The target is the cell fate regulator YlbF (YheA/YmcA/DUF963 family) from Eubacterium pyruvativorans.

Target sequence: MNVYEEAHNLKRAIEESEEYRQFHEMQKVIDQDPGTAKMVQEFQQLQMKMQAKQMMGEGPDQEMMQQLQQLSAVLMTNPQTTQYLQNAMRFTLMMSDVVKIIGETVDIGNLMKI

Starting nanobody, numbered sequentially along the chain: QVQLVESGGGLAKPGGSLRLSCVATGTILMFANMGWYRQAPGKDRELVAEITVNRRTKYADSVKGRFTISRDDAKNAVYLQMSDLKSEDTAVYYCNIKLLFIGNIGGSGYDYWGQGTRVTVSS

This is the structural model for those sequences.
């Protein structure tokens, strides 16, 4: 059993997953309308800002939460953007499960203490 | 601005039932995991039940078959139906909502906690 060979098999399994395909199918749909694609991009950029603040030990401020609520409300009026965001979240969750499984390797916790 | 309003706690007899409710205000919970935790006097806070954004559920062994978690995304609400209550279920119950982010692989979301609602089970 070769670790690198199994990593390539995992990559292929991810690419063949329903979560991966459904996300990419909706990405193509979103990309056909530049206005819709821009609005989705703005939503993703806001989430990246919120993640950055969380990594620094901060929560999102009230302005960022209001912006998230406003963008979410607009995006949820469009079934295609709604489906895209749901598919993107589903793929994120699958990848988080994969990372969790890999992280259960016995000595990784000791290595990460460095 | 996000506030969690818990209700439904109170006094129950052994074998009785209660339904806990938690409503989130000031946010849209499109991508959140929701759950209930409890803390008995002198004990650590423990998970009771969780329901994910994909509607998968997880229960503490001590409540399996007796408690049911559900969510209503239209109302931004999570519920805990408690049946066959036992004295060991006496605790303060806390609503938890974990806001999730697209692309945040393996990372934590933002946790929001309610103030707690007391459940007392006594004969």
């Amino acid at each position: 059993m070769n670790v690198y060979e199994e990593a390539h098999n995992l990559k292929r399994a991810i690419e063949e997953s329903e979560e991966y395909r459904q996300f990419h199918e909706m990405q193509k749909v979103i990309d056909q309308d530049p206005g819709t694609a821009k609005m989705v991009q703005e939503f993703q950029q806001l989430q990246m800002k919120m993640q950055a603040k969380q990594m620094m030990g901060e929560g999102p401020d009230q302005e960022m939460m209001q912006q998230l609520q406003q963008l979410s409300a607009v995006l949820m009026t469009n079934p295609q953007t709604t489906q895209y965001l749901q598919n993107a979240m589903r793929f994120t969750l699958m990848m988080s499960d994969v990372v969790k499984i890999i992280g259960e390797t016995v000595d990784i916790g000791n290595l990460m203490k460095i | 601005q996000v506030q969690l309003v818990e209700s439904g706690g109170g006094l129950a007899k052994p074998g009785g039932s209660l339904r806990l409710s938690c409503v989130a205000t000031g946010t849209i919970l499109m991508f959140a995991n929701m759950g209930w935790y409890r803390q008995a006097p002198g004990k650590d806070r423990e998970l009771v039940a969780e329901i994910t954004v994909n509607r998968r559920t997880k229960y503490a062994d001590s409540v399996k078959g007796r408690f049911t978690i559900s969510r209503d995304d239209a109302k931004n609400a999570v519920y805990l139906q408690m049946s066959d209550l036992k004295s060991e279920d006496t605790a303060v119950y806390y609503c938890n909502i974990k806001l999730l982010f697209i692309g945040n692989i393996g990372g934590s979301g933002y946790d929001y906690w309610g103030q707690g609602t007391r459940v007392t089970v006594s004969s």

All structures and binding outcomes described here were computed, and none was measured.

## Step 1: F101W and G109S

In the binder's CDR3, F101 lay against target Q47, M50 and Q51, and the G109 backbone hydrogen-bonded to target Q54. The predicted result of F101W with G109S was a loss in affinity, so the starting design remained the baseline. Both positions kept their contacts, and W101 added a hydrogen bond to target Q54, leaving the loss unexplained.

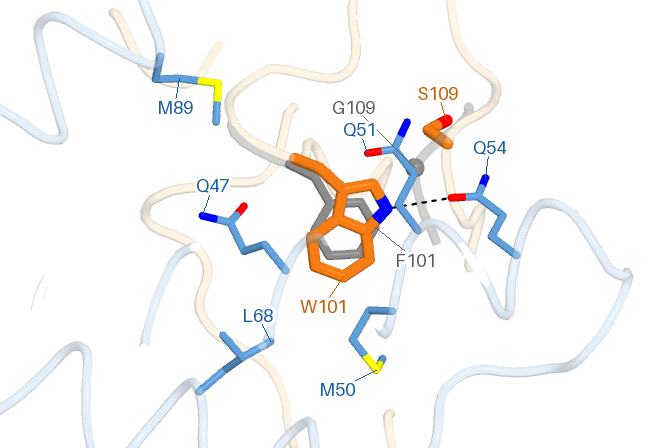
F101W and G109S near target Q47, M50, Q51 and Q54, with old side chains gray, new ones orange and target residues blue. Each close-up shows one of several predicted models, with close polar atoms joined by dashes; the text goes by what most predictions agree on, which may be fewer bonds.

## Step 2: F101H, G103L and S108L

F101H replaced the same ring, while G103L and S108L altered CDR3 residues whose backbones bonded to target T92 and Q54, respectively. With these mutations, the modelled binder appeared to bind far less tightly, and they were dropped. No reliable pose emerged. A more polar ring or two bulkier side chains may have disrupted the loop's fit.

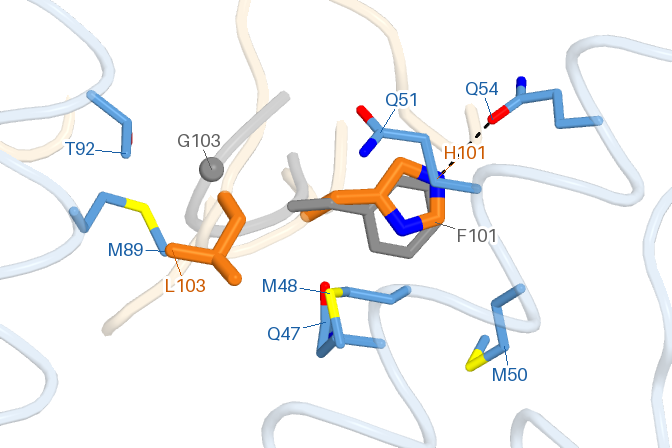
F101H and G103L near target Q47, M50, Q51 and T92.

## Step 3: L100Y, F101W and Y110F

Binder L100 touched target M89, F101 covered target Q47, M50 and Q51, and Y110 rested on target Q54, G59 and P60. Per the model, L100Y, F101W and Y110F probably lowered affinity, and the baseline stood. Y100 additionally reached target L93, W101 reached target Q54, and F110 kept the tyrosine's partners. Tryptophan at 101 had now accompanied two losses, suggesting a poorer fit, though it was never tested alone.

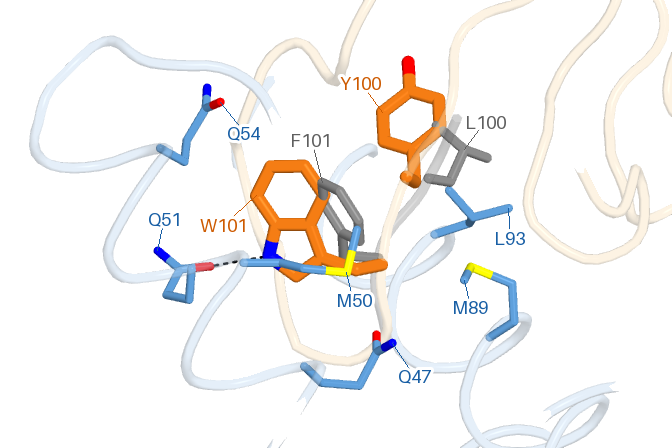
F101W and L100Y near target Q47, M50, Q51, Q54, M89 and L93.

## Step 4: L29Y, M30I and N54D

In CDR1, L29 had no stable contact and M30 touched target M76; in CDR2, N54 grazed target R90 and L93. After L29Y, M30I and N54D, the binder was predicted to bind better and became the baseline. Contacts at these positions were unchanged, but binder F31 gained target F43 and binder Y112 gained target P60. The binder may have settled differently, with no single mutation clearly responsible.

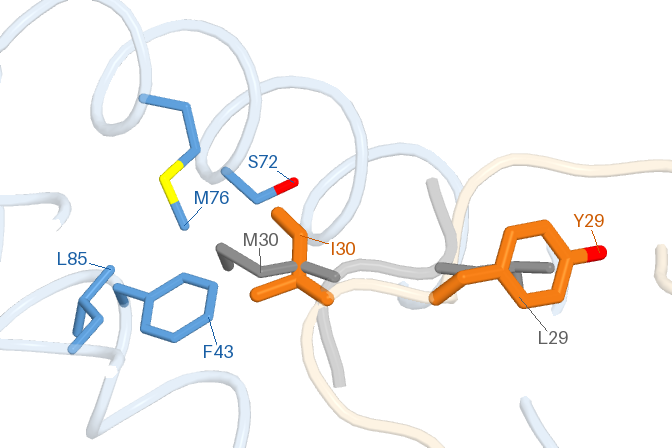
M30I and L29Y near target F43, S72, M76 and L85.

## Step 5: D54W

D54W put a large ring where the binder's aspartate only brushed target R90 and L93. The computed outcome was a probable loss in affinity, and D54 stayed. W54 packed against target M89, R90 and L93, but binder R56 lost its salt bridge to target D97, and binder Y110 lost hydrogen bonds to the backbone of target Q54 and E58. The bulk probably shifted the binder at the expense of these polar contacts.

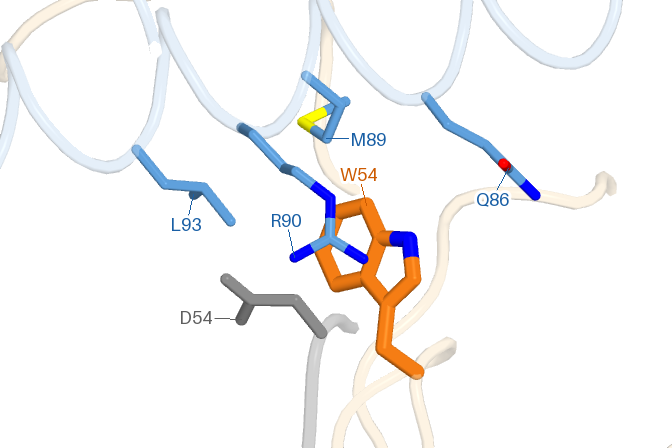
D54W near target Q86, M89, R90 and L93.

## Step 6: F31Y and G103M

Binder F31 sat among target F43, L85 and M89, and the G103 backbone bonded to target T92. With F31Y and G103M, the binder appeared to bind less tightly in the prediction, and neither was kept. Y31 traded target L85 and M89 for L68 and a hydrogen bond to S72, while M103 kept its bond and reached target F23 and F91. The hydroxyl may have drawn the ring out of its hydrophobic site, or position 103 may need glycine's flexibility.

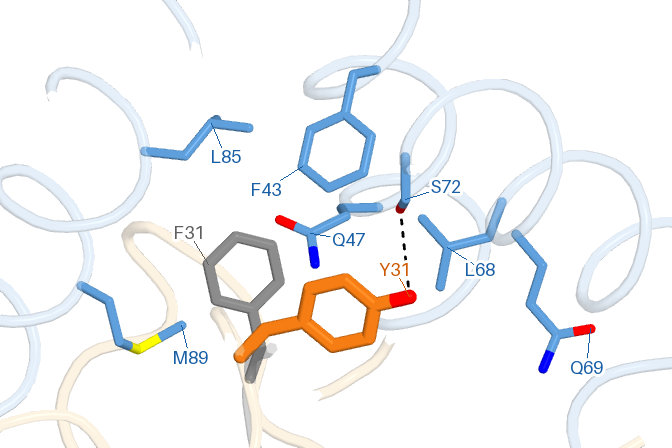
F31Y near target F43, L68, S72, L85 and M89.

## Step 7: T52R

Binder T52, in CDR2, made no lasting contact with the target. Per the model, T52R probably boosted affinity, and it entered the baseline. R52 formed a salt bridge with target D97, and its neighbors V53 and D54 settled against target L93. Arginine's length and positive charge likely let it reach a carboxylate that threonine could not.

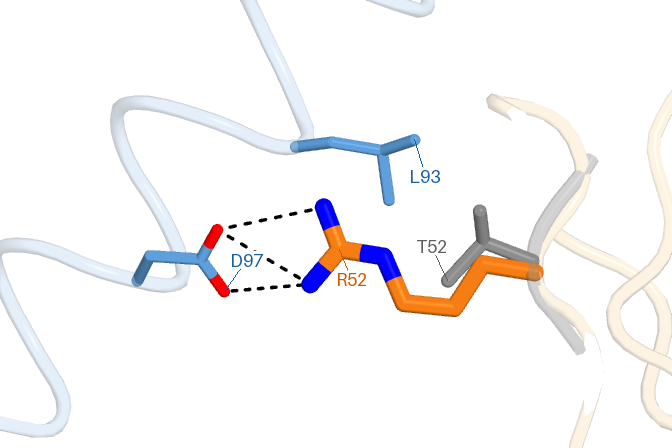
T52R near target L93 and D97.

## Step 8: I105V, S108I and Y110R

Binder I105 touched target M95 and V99, and S108 skimmed target Q54. Y110 lay across target M50, Q54, G59 and P60 and bonded to the Q54 backbone. As for I105V, S108I and Y110R, the binder ended up with worse predicted binding, and the baseline held. V105 kept both partners, I108 had none, and R110 retained only target P60. Losing the tyrosine's broad, flat surface was a plausible cause.

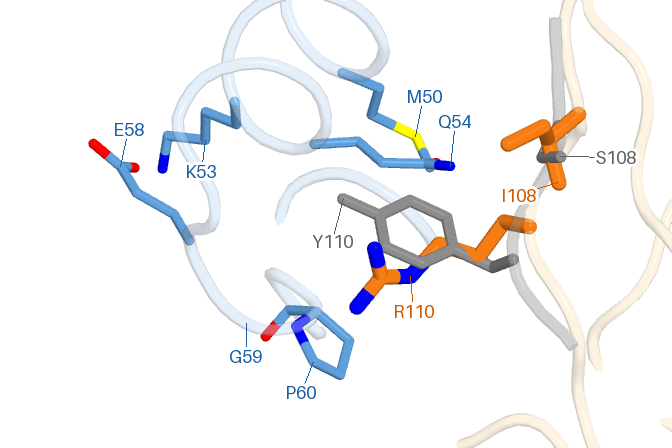
Y110R and S108I near target M50, Q54, G59 and P60.

## Step 9: R55G

R55G removed a CDR2 side chain that had no consistent target partner. The prediction indicated no real difference in affinity, so R55 stayed. G55 also made no stable contact, suggesting that this position contributed little to the interface.

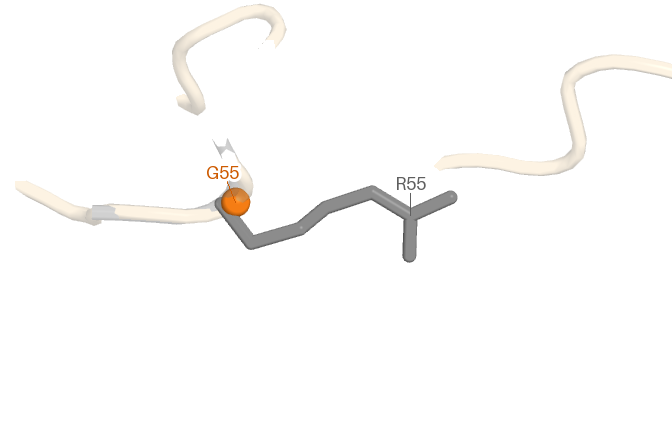
R55G, with no target residue close enough to be drawn.

## Step 10: I28V, Y29R and S108D

Binder I28 grazed target Q69 and S72, Y29 had no steady partner, and S108 skimmed target Q54. With I28V, Y29R and S108D, the modelled binder appeared to bind just as tightly, and the baseline was unchanged. V28 and R29 made no stable contacts, and D108 remained marginal. These positions probably had little to lose in this baseline.

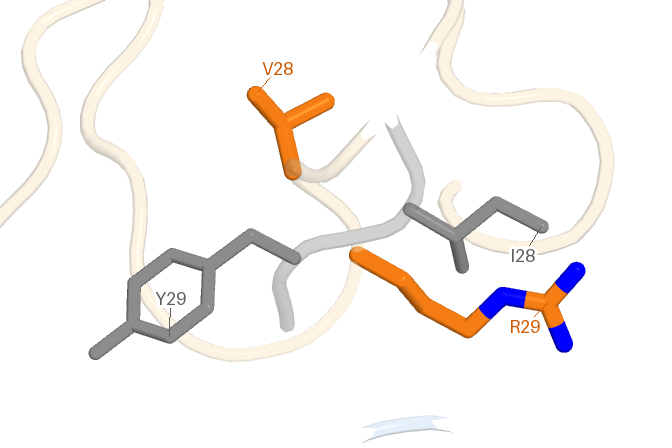
I28V and Y29R, with the old binder laid onto the new pose and no target residue close enough to be drawn.

## Step 11: Y29R and F101Y

Y29R again replaced an unengaged binder residue, and F101Y added a hydroxyl to the ring lying on target Q47, M50 and Q51. Per the model, the pair probably did not alter affinity, and it was not adopted. R29 touched target A73 and made a backbone hydrogen bond to target S72, while Y101 exchanged target Q47 for Q54. Binder L99 and Y110 each lost an interaction, so gains and losses may have cancelled.

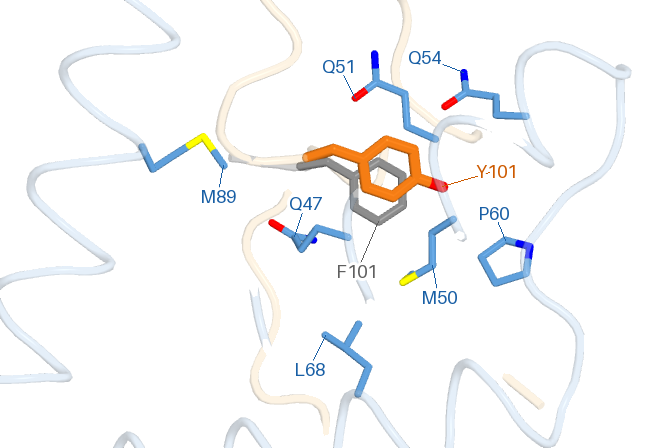
F101Y near target Q47, M50, Q51 and Q54.

## Step 12: L99I, I102M and Y110E

Binder L99 touched target M65; I102 packed on target L85, A88 and M89 and bonded through its backbone to target Q47; and Y110 spanned target M50, Q54, G59 and P60. After L99I, I102M and Y110E, the binder was predicted to bind worse, and the set was discarded. I99 lost its contact, M102 kept its partners and added target F43, and E110 held only target P60. Removal of the ring at 110 was again a likely contributor.

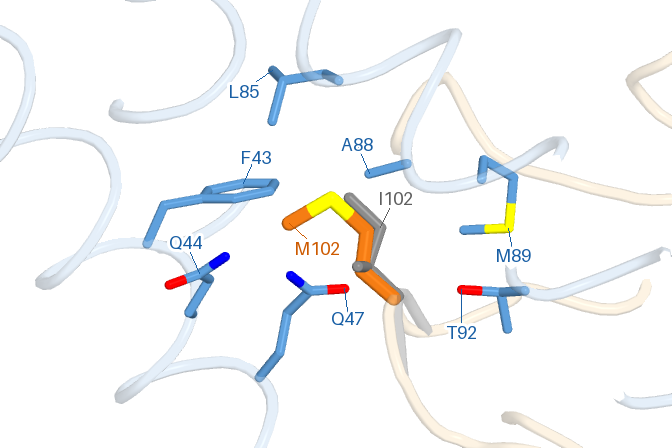
I102M near target F43, Q47, L85, A88 and M89.

## Step 13: L99R, L100S and Y112F

Binder L99 and L100 touched target M65 and M89, respectively, and Y112 lightly contacted target P60 and M65. The computed result of L99R, L100S and Y112F was probably no real difference, and the baseline stood. R99 hydrogen-bonded to target Q47, S100 still touched target M89, and F112 rested on target P60. CDR1 both gained and lost contacts, and neither leucine seemed essential.

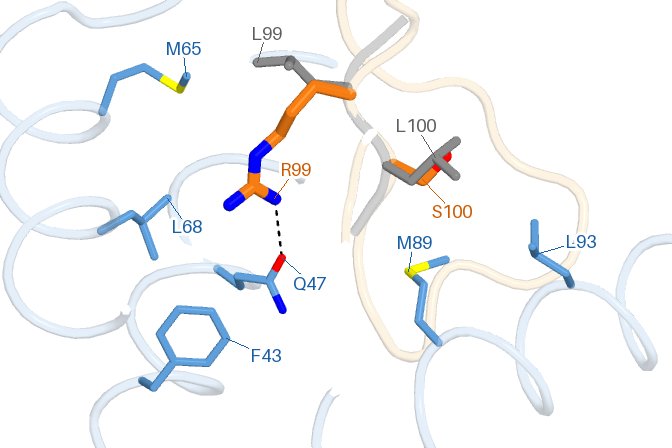
L100S and L99R near target Q47, M65 and M89.

## Step 14: K98E and L99E

At the start of CDR3, K98 had no stable target contact and L99 touched target M65. With K98E and L99E, the binder appeared to bind more tightly in the prediction, and both joined the baseline. Neither glutamate engaged the target steadily. Elsewhere, binder Q1 bonded to target Q62, I28 packed on target S72, and Y29 reached target M76. The benefit was probably indirect, perhaps through loop shape or overall charge.

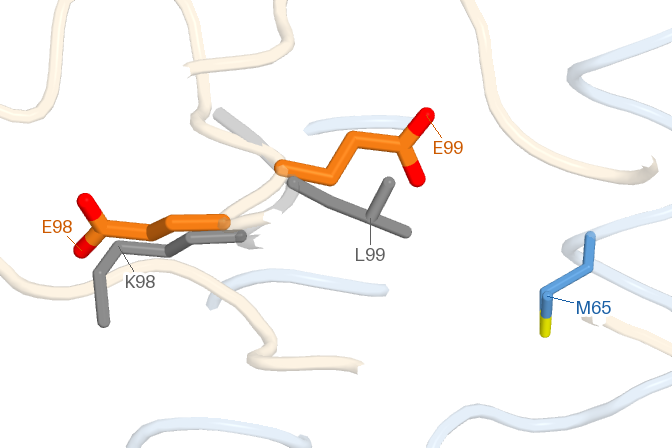
L99E and K98E near target M65.

## Step 15: R52A, F101S and Y110V

Binder R52 paired with target D97, F101 covered target Q47, M50, Q51 and Q54, and Y110 packed and hydrogen-bonded around target M50, Q54 and E58 to P60. Per the model, R52A, F101S and Y110V probably lowered affinity, and none was kept. The salt bridge vanished, S101 retained only target Q47, and V110 only target Q54. The smaller side chains apparently could not span these surfaces, though each one's share of the loss was unresolved.

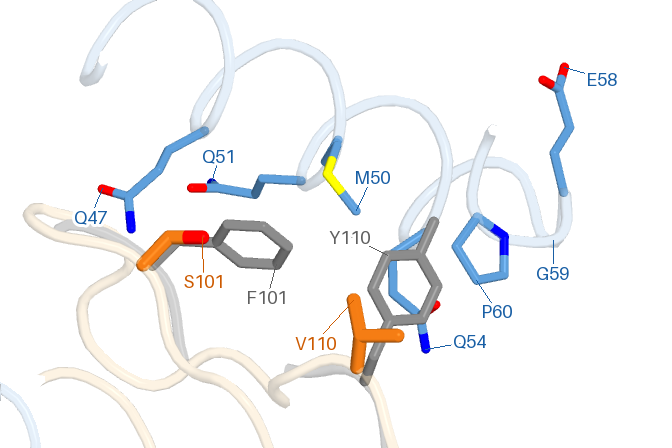
Y110V and F101S near target Q47, M50, Q51, Q54 and P60.

## Step 16: I28E, F31L and D54S

Binder I28 packed on target L68 and S72, F31 on target F43 and M89, and D54 on target L93, near the like-charged target D97. As for I28E, F31L and D54S, the binder ended up with far worse predicted binding, and the baseline held. E28 only grazed target S72, L31 touched target F43, L85 and M89, and S54 shifted to target R90. Placing a charge beside target L68 may have been costly, as may losing the ring at 31.

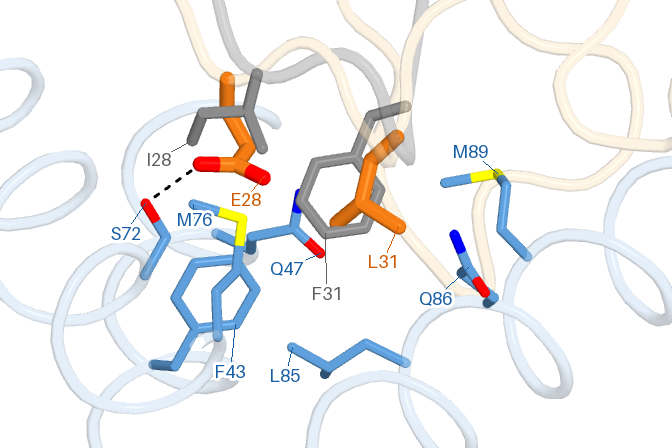
F31L and I28E near target F43, S72, L85 and M89.

## Step 17: T27L and V53I

Binder T27 sat at the edge of target Q69, and V53 brushed target M89 and L93. The predicted effect of T27L with V53I was a probable loss in affinity, so both were dropped. L27 stayed marginal and I53 packed on target L93, while binder I28 gained target Q69 and I30 lost target L85. These modest shifts did not clearly explain the result.

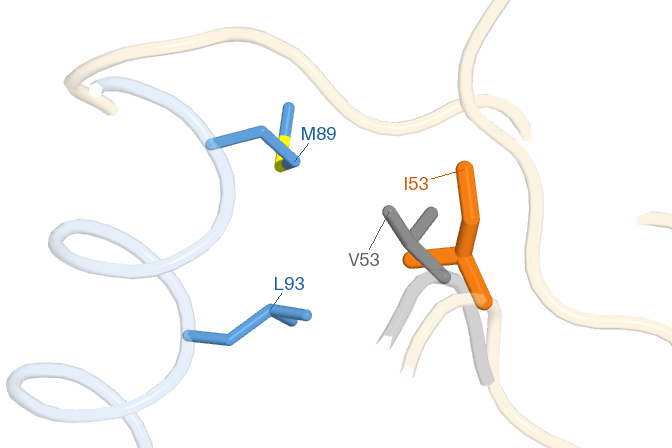
V53I near target M89 and L93.

## Step 18: I28N, Y29L and R52K

Binder I28 lay on target L68 and S72, Y29 touched target M76, and R52 formed its salt bridge with target D97. With I28N, Y29L and R52K, the modelled binder appeared to bind far less tightly, and the baseline was retained. None of the new residues held a stable contact. Binder G26 also lost its bond to target Q69, and I30 lost target L85 and Q86. CDR1 had apparently loosened, and lysine did not reproduce arginine's pairing despite its charge.

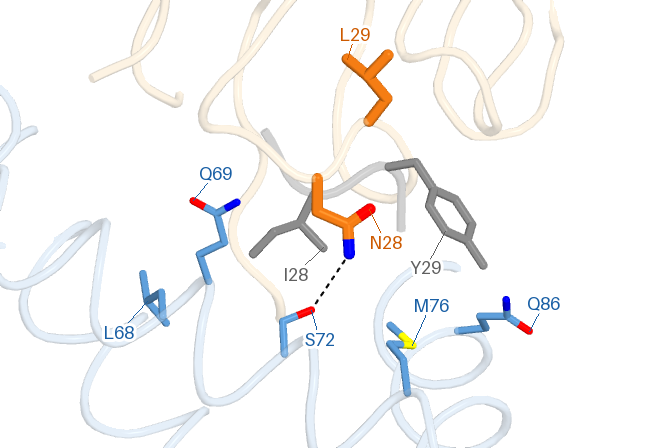
I28N and Y29L near target L68, Q69, S72, M76 and Q86.

## Final design and target preferences

The best design was the baseline from step 14, carrying L29Y, M30I, T52R, N54D, K98E and L99E. It was predicted to bind far better than the starting nanobody, with a confidently modelled interface.

Final sequence: QVQLVESGGGLAKPGGSLRLSCVATGTIYIFANMGWYRQAPGKDRELVAEIRVDRRTKYADSVKGRFTISRDDAKNAVYLQMSDLKSEDTAVYYCNIEELFIGNIGGSGYDYWGQGTRVTVSS

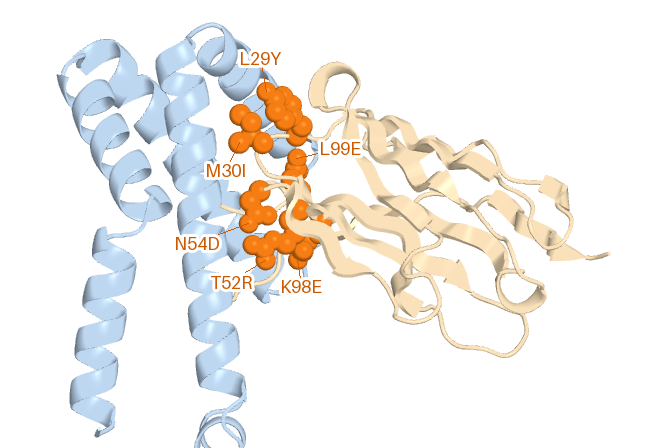
The final complex, with the target pale blue, the binder pale orange and side chains that differ from the start as orange spheres.

The predictions favored hydrophobic and aromatic side chains along the target's helices. In CDR1, binder I28, Y29, I30 and F31 covered target F43, L68, S72, M76, L85 and M89. In CDR3, binder I102 met target L85, A88 and M89, and I105 met target M95 and V99, while backbone hydrogen bonds tied the loop to target Q47, Q54, T92 and S96. Binder position 101 suited phenylalanine, or possibly tyrosine, against target Q47 to Q54, and position 110 suited tyrosine against target M50, Q54 and the E58 to P60 loop.

The clearest single preference was arginine at binder position 52, which joined R56 in pairing with target D97. The glutamates at 98 and 99 were favored as a pair without steady target contacts, and position 55 tolerated glycine.

The predictions argued against tryptophan at binder position 54. With less certainty, because the mutations came in groups, they also disfavored polar residues at 28, tryptophan at 101, bulk at 103 and replacement of F31, R52 or Y110. Added contacts alone did not reliably improve predicted affinity, particularly when existing hydrogen bonds or salt bridges were lost.